The target is a DUF4180 domain-containing protein: MHSRVLTLPVDGPVIAREADAIDVLGDAFAQEAELVAIPVERLDPEFFRLRSGLAGAVTQKFAQYGVQLAVVGDVSRWTAEPGPVADWVRESNQGRGLRFVADVAELDG

The starting binder is a nanobody, numbered sequentially along its chain: QVQLVESGGGLVQAGGSLRLSCAASGFTSSNYMTWWYRQAPGKEREWVAAIDWDGGDTWYADSVKGRFTISRDNAKNTVYLQMNSLKPEDTAVYYCNVRIIRGWGTPDDYWGQGTQVTVSA

In silico complex, binder last:
């Protein structure tokens, strides 16, 4: 399972546009990864503003190329209050392809 | 039924060029990606390049960026790998791989037989 999960380092460019997702997918292809784990620090905060469309654009690209996506870290600043973002995170974790986890260890299996 | 046939390999001097082809038959043309891999004797297979179903996005391994170009002609169901500025390190059997993507479901996965590329110093 050496290259099944590509974990991005916390330090690095912020993912702020669809083109950034395409670049990450190239790294996933290079490792033959089935899932990319993205630290929340690597995401532009617009990712969590649902009306921005950024989350939709990024997740759609991962789905189009069959690569799963996990957001790693503390997202409570956006989910502490009831609302669309909290609902979205909960619903994503009940589905497939996009997960929100506190720690990469939660992706072990 | 589904068949992939690679061609275009051969012997070439360093600095030279070759164009590989991957001709597909038995596919519909929807929602599949084509990948090139290579494997040198005694080494693990490594990814080289990828192209999506309509050619809108392409990807390259760092070792070949700027030298290799992947393209497709959907009228012929053929994907090409143009290899320029070849180096002895590019010597390998090159394989095309087609995956029919079903979102996050299990893709259908097909491989060609491979074509040998040998680059002499």
């Amino acid at each position: 399972m050496h290259s099944r999960v590509l974990t991005l380092p916390v330090d690095g460019p912020v993912i702020a546009r669809e083109a950034d997702a395409i670049d990450v997918l190239g790294d996933a292809f290079a490792q033959e990864a089935e899932l990319v784990a993205i630290p929340v620090e690597r995401l532009d905060p617009e990712f969590f503003r649902l009306r921005s469309g950024l989350a939709g654009a990024v997740t759609q690209k991962f789905a189009q190329y069959g690569v799963q996506l996990a957001v790693v870290g503390d997202v409570s600043r956006w989910t502490a209050e009831p609302g669309p973002v909290a609902d979205w995170v909960r619903e994503s974790n009940q589905g497939r392809g996009l997960r929100f986890v506190a720690d990469v260890a939660e992706l072990d299996g | 039924q589904v068949q992939l046939v690679e061609s275009g390999g051969g012997l070439v001097q360093a600095g030279g060029s070759l164009r590989l082809s991957c001709a597909a038959s038995g596919f519909t043309s929807s929602n599949y990606m084509t990948w090139w891999y290579r494997q040198a004797p005694g080494k693990e297979r490594e990814w080289v390049a990828a192209i999506d179903w309509d050619g809108g996005d392409t990807w390259y391994a760092d070792s070949v960026k700027g030298r290799f170009t992947i393209s497709r002609d959907n009228a012929k169901n053929t994907v090409y790998l143009q290899m320029n500025s070849l180096k002895p390190e590019d010597t390998a059997v090159y394989y095309c791989n087609v995956r029919i993507i079903r979102g996050w479901g299990t893709p259908d996965d097909y491989w060609g037989q491979g074509t040998q590329v040998t680059v002499s110093a």

All structures and binding effects described here are computed, not measured.

## Step 1: G103V

So, the G103V variant versus the starting design, our first running best: predicted binding is far weaker. G103, in the binder's CDR3 loop, only grazes target A63 and G66, yet with valine there the nanobody has no reliable bound position. Glycine fits tight spaces and allows backbone turns that a branched side chain resists, and either property may matter here.

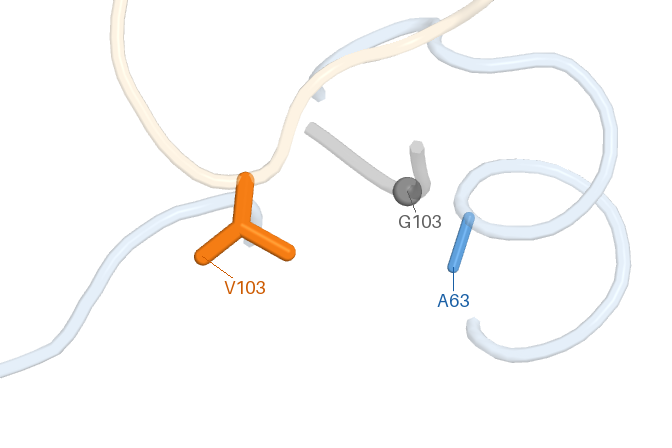
G103V near target A63, with the variant laid onto the earlier pose, the old residue in gray, the new in orange and the target's in blue. In every panel, a dashed line is a polar contact in that particular model; the description keeps to bonds found in a majority of the models.

## Step 2: G103N and W104F

Computed against the running best, G103N with W104F is strongly negative for binding. In CDR3, W104 rests against target F62, A63, V67, Q68, R96 and G97, and hydrogen-bonds to the V67 backbone. Phenylalanine is smaller and lacks that ring NH. The variant cannot be placed with confidence, and the effects of the two edits cannot be separated.

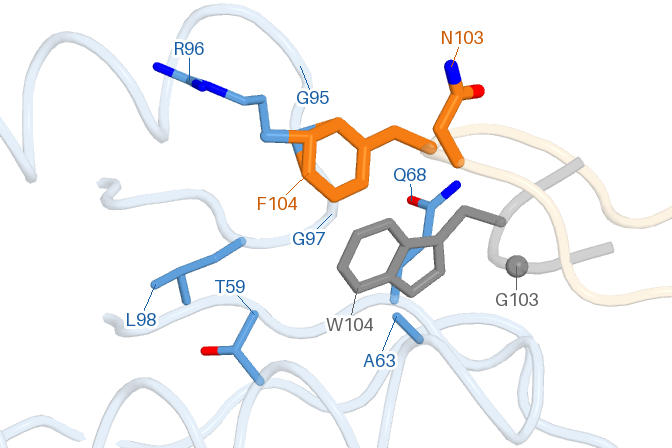
W104F and G103N, with target residues including T59, A63, Q68 and R96.

## Step 3: G103E

The G103E variant is expected to bind far more weakly than the running best. Glycine's light contact with target A63 and G66 again gives way to an uncertain complex. Since a flexible, charged side chain fares as badly as hydrophobic valine, the likely problem is the loss of glycine itself.

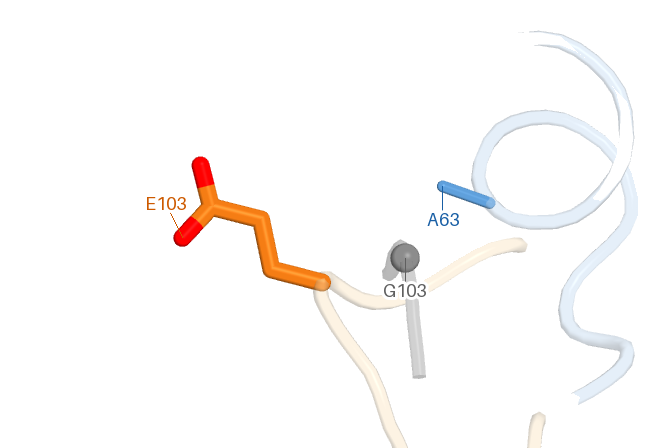
G103E beside target A63.

## Step 4: W59N, I101P and G103I

The W59N, I101P and G103I variant is one to drop, with far worse predicted binding. In the running best, W59 of CDR2 covers target I22, G26, F29 and Y65, while I101 of CDR3 leans on that same tyrosine. The edits remove a broad ring, constrain the CDR3 backbone and replace the sensitive glycine. No dependable pose emerges to show which matters most.

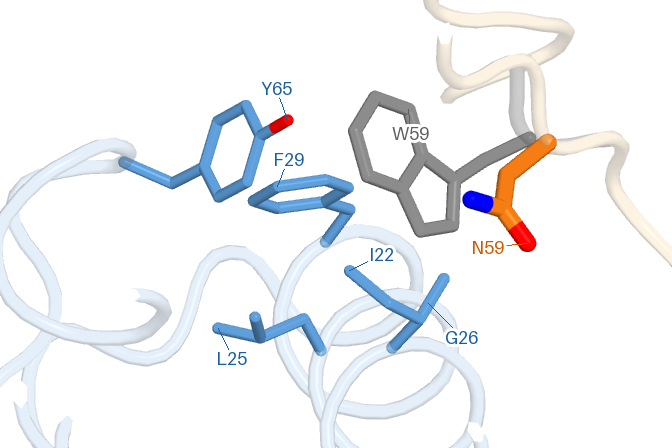
W59N laid onto the earlier pose, with target I22, L25, G26, F29 and Y65.

## Step 5: D57N

So, D57N versus the running best: the variant is predicted to bind far more tightly, and the edit is carried forward. In CDR2, D57 forms a salt bridge with target K61 and a hydrogen bond with target Y65. Asparagine gives up the salt bridge, keeps the hydrogen bond and settles against target I22. An exposed salt bridge often contributes little, and the closer fit to I22 may be worth more.

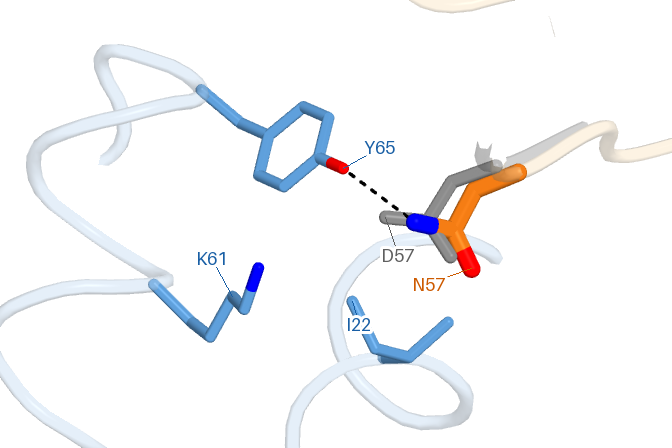
D57N among target I22, K61 and Y65.

## Step 6: A50P, G103A and G105L

For A50P, G103A and G105L together, the computed outcome against the running best is strongly negative. Proline at binder position 50 skims target F29, as alanine does. The two CDR3 replacements lose the glycines' faint contacts with target A63, G66 and R96. Between them, binder W104 loses its packing against target F62 and A63 and its bond to the V67 backbone, suggesting that its neighbors help position the ring.

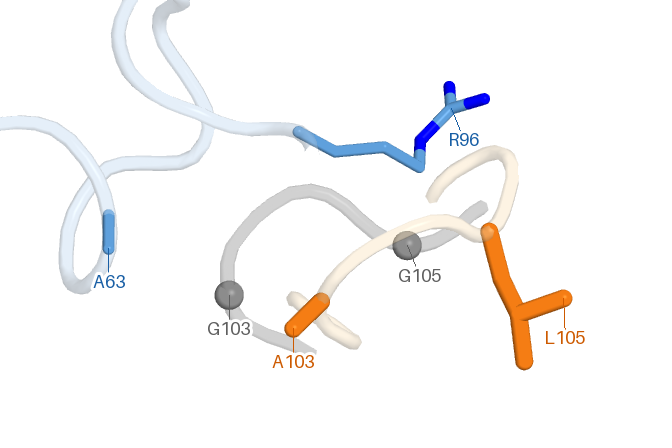
G105L and G103A, with target A63 and R96.

## Step 7: A50I, D52Y and I101T

The A50I, D52Y and I101T variant is expected to show much weaker binding than the running best. Binder I50 reaches target F29 more fully, but Y52 loses aspartate's hydrogen bond to target Y65, and T101 trades packing on Y65 for a bond to the target's Q64 backbone. Elsewhere, binder W53 leaves target Q64 and Y65, and W59 loses its bond to the target's I22 backbone. The added bulk may be unsettling CDR2.

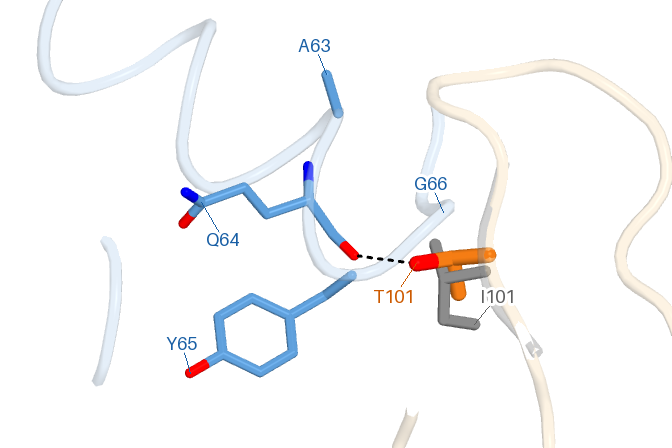
I101T beside target A63, Q64, Y65 and G66.

## Step 8: W35F and T106V

The W35F and T106V variant is a keeper: it is predicted to bind better, and both edits join the running best. In CDR1, phenylalanine meets target F29 just as tryptophan does, while CDR3 position 106 has no lasting target contact before or after. The smaller ring may fit more comfortably, or valine may influence the loop, but the contacts do not explain the gain.

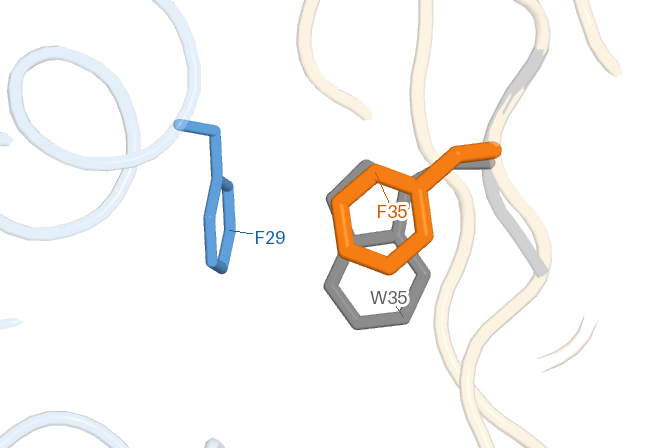
W35F next to target F29.

## Step 9: D52Y, W59F and W104L

So, D52Y, W59F and W104L versus the running best: modelled binding is far weaker. Binder L104 still touches target Q68, R96 and G97 but no longer reaches T59, F62 or A63. Binder F59 keeps tryptophan's packing partners but cannot donate the bond to the target's I22 backbone. Binder Y52 bonds to target Q64 instead of Y65, and W53 again loses its contacts. Any of these changes could contribute.

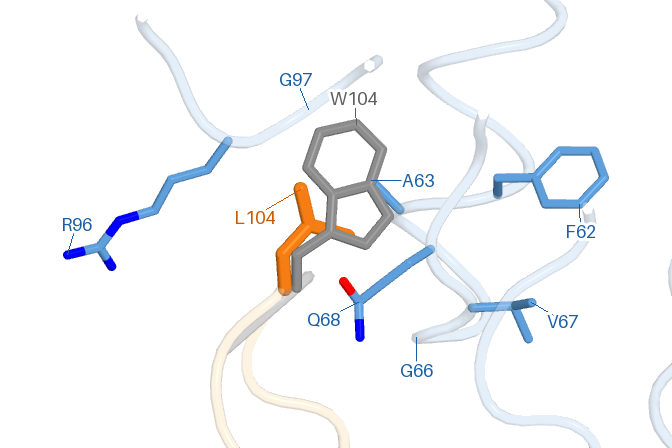
W104L with target F62, A63, G66, V67, Q68, R96 and G97.

## Step 10: W59Y and G103F

Computed against the running best, W59Y with G103F is strongly negative for binding. Tyrosine keeps binder position 59 aromatic, but without a trustworthy pose we cannot tell whether it preserves tryptophan's hold on target I22, G26, F29 and Y65. Replacing G103 is damaging by itself in steps 1 and 3, so this result says little about the tyrosine.

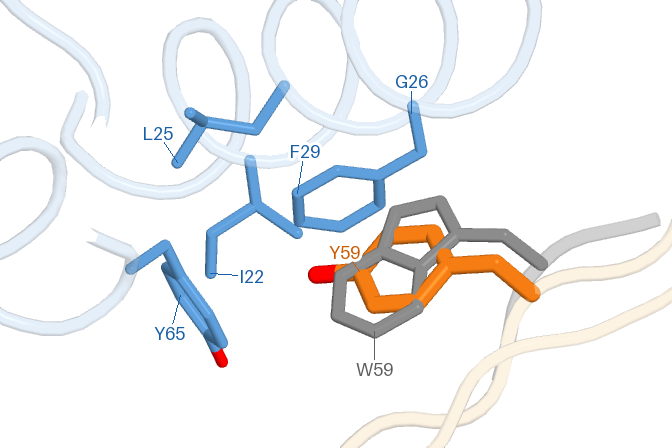
W59Y with target I22, L25, G26, F29 and Y65.

## Step 11: D52E and G103A

The D52E and G103A variant is expected to bind much more weakly than the running best. Binder E52 keeps its hydrogen bond and packing with target Y65 and adds a salt bridge to K61. However, A103 makes no stable contact, and binder W53 and I101 both come away from target Y65. The new charge pair apparently cannot offset the disturbance, which may stem from either edit.

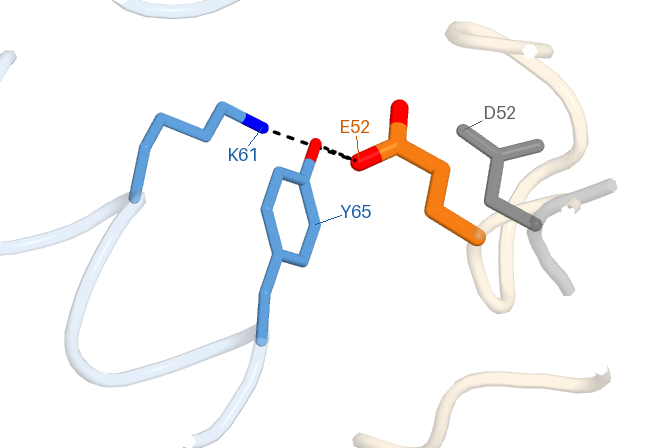
D52E with target K61 and Y65.

## Step 12: N57E and G105T

The N57E and G105T variant brings no clear gain or loss in predicted binding, so the running best stands. Binder E57 stays against target I22 but loses the hydrogen bond to Y65, and T105 only brushes target R96, as glycine does. Unless the two edits cancel, position 57 tolerates an acid, so charge removal alone probably does not explain step 5.

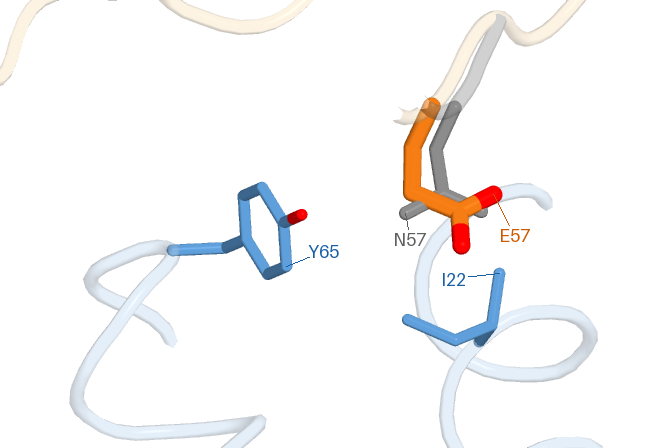
N57E with target I22 and Y65.

## Step 13: N57W and I101W

So, N57W with I101W versus the running best: predicted binding is far weaker. Binder W57 loses the bond to target Y65 and spreads over A19 and I22. Binder W101 shifts its packing from target Q64 and Y65 to Y65 and G66, adding a bond to the Y65 backbone. Meanwhile, binder Y37 leaves target E32, and W104 loses its links to target T59 and V67. The large rings may gain local contact by displacing the wider interface.

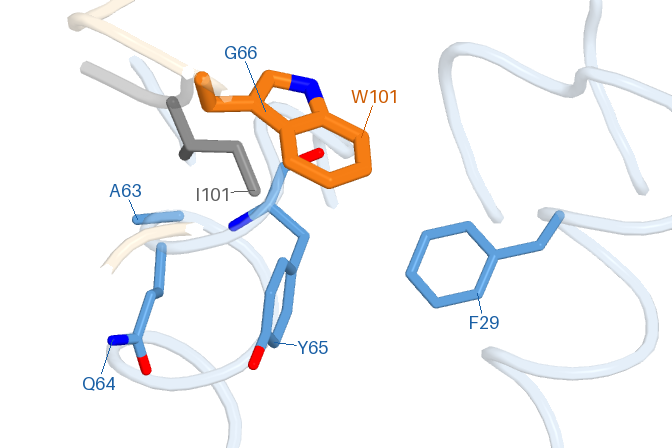
I101W with target F29, A63, Q64, Y65 and G66.

## Step 14: W59I

The W59I variant is dropped, as it is predicted to bind far worse than the running best. This edit isolates binder position 59. Isoleucine has neither the flat surface that spans target I22, G26, F29 and Y65 nor the ring NH that bonds to the I22 backbone. No convincing complex remains, which suggests that this tryptophan is an anchor.

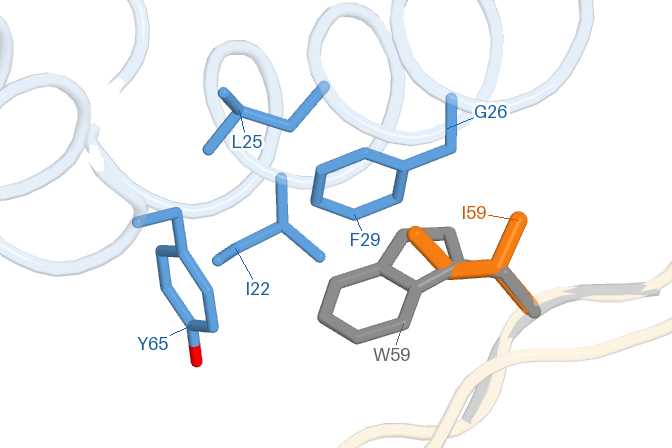
W59I laid onto the earlier pose, with target I22, L25, G26, F29 and Y65.

## Step 15: W53E, G105E and P107Y

Computed against the running best, W53E, G105E and P107Y together are positive for binding, and all three are carried forward. Binder E105 turns a glancing contact with target R96 into a salt bridge. Binder E53 gives up tryptophan's packing on target Q64 and Y65, and position 107 still has no stable contact. Binder I101 gains target G66, while W104 gains target L98 and loses its bond to V67. The salt bridge is a plausible source of the gain, though no variant tests it alone.

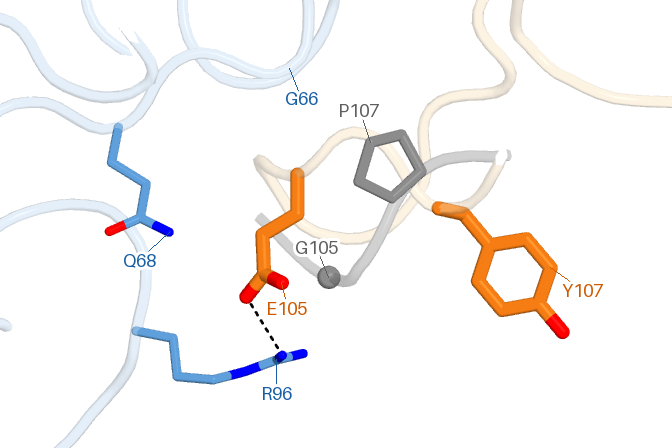
G105E and P107Y with target G66, Q68 and R96, the old binder laid onto the new pose.

## Step 16: N31D, N57S and V106D

The N31D, N57S and V106D variant is expected to show far weaker binding than the running best. In CDR1, D31 loses asparagine's hydrogen bond to the target's Q64 backbone, perhaps because aspartate cannot donate one. The shorter S57 loses the bond to target Y65, and D106 loses valine's slight touch on target G66. New contacts from binder E53 to target Q64 and from binder E105 to target Q68 do not appear to compensate.

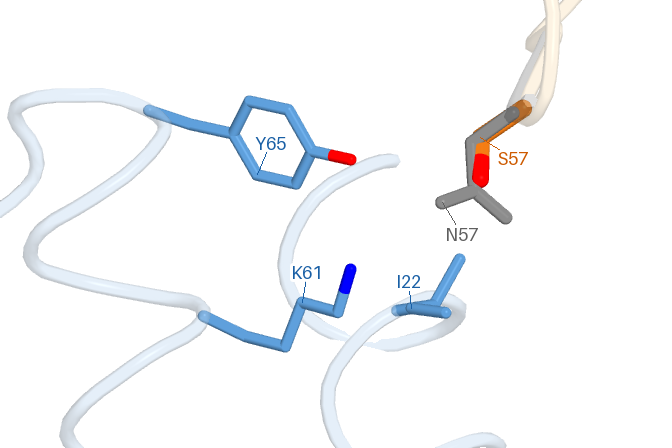
N57S with target I22, K61 and Y65.

## What this target wants from a binder

The best design overall carries W35F, W53E, D57N, G105E, T106V and P107Y. It has a confidently modelled interface and is predicted to bind far better than the start.

Final sequence: QVQLVESGGGLVQAGGSLRLSCAASGFTSSNYMTFWYRQAPGKEREWVAAIDEDGGNTWYADSVKGRFTISRDNAKNTVYLQMNSLKPEDTAVYYCNVRIIRGWEVYDDYWGQGTQVTVSA

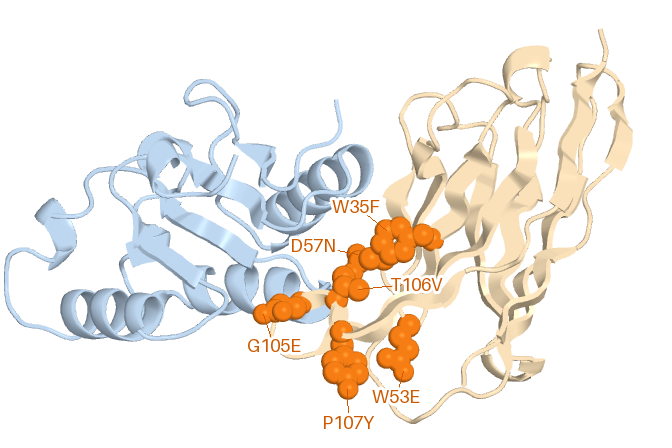
The final complex, with the target in pale blue, the binder in pale orange and side chains that differ from the start as orange spheres.

The predictions favor two binder tryptophans on separate patches. W59 covers target I22, G26, F29 and Y65 and bonds to the I22 backbone. W104 lies against target T59, F62, A63, Q68, G97 and L98, although its importance is less certain because it is never replaced alone.

Binder M33, F35 and W47 give target F29 hydrophobic surroundings. Target Y65 takes packing from binder M33 and I101 and hydrogen bonds from the compact polar residues D52 and N57, with asparagine at 57 the only gain traced to a single edit. Binder N31 bonds to the target's Q64 backbone, and two charge pairs complete the interface: binder R45 with target E32, and binder E105 with target R96.

Above all, the predictions favor keeping binder G103 and W59. More tentatively, since the evidence comes from combined edits, they argue against larger residues at 52, smaller ones at 104 and tryptophans at 57 and 101. An added contact is best judged by what happens across the rest of the interface.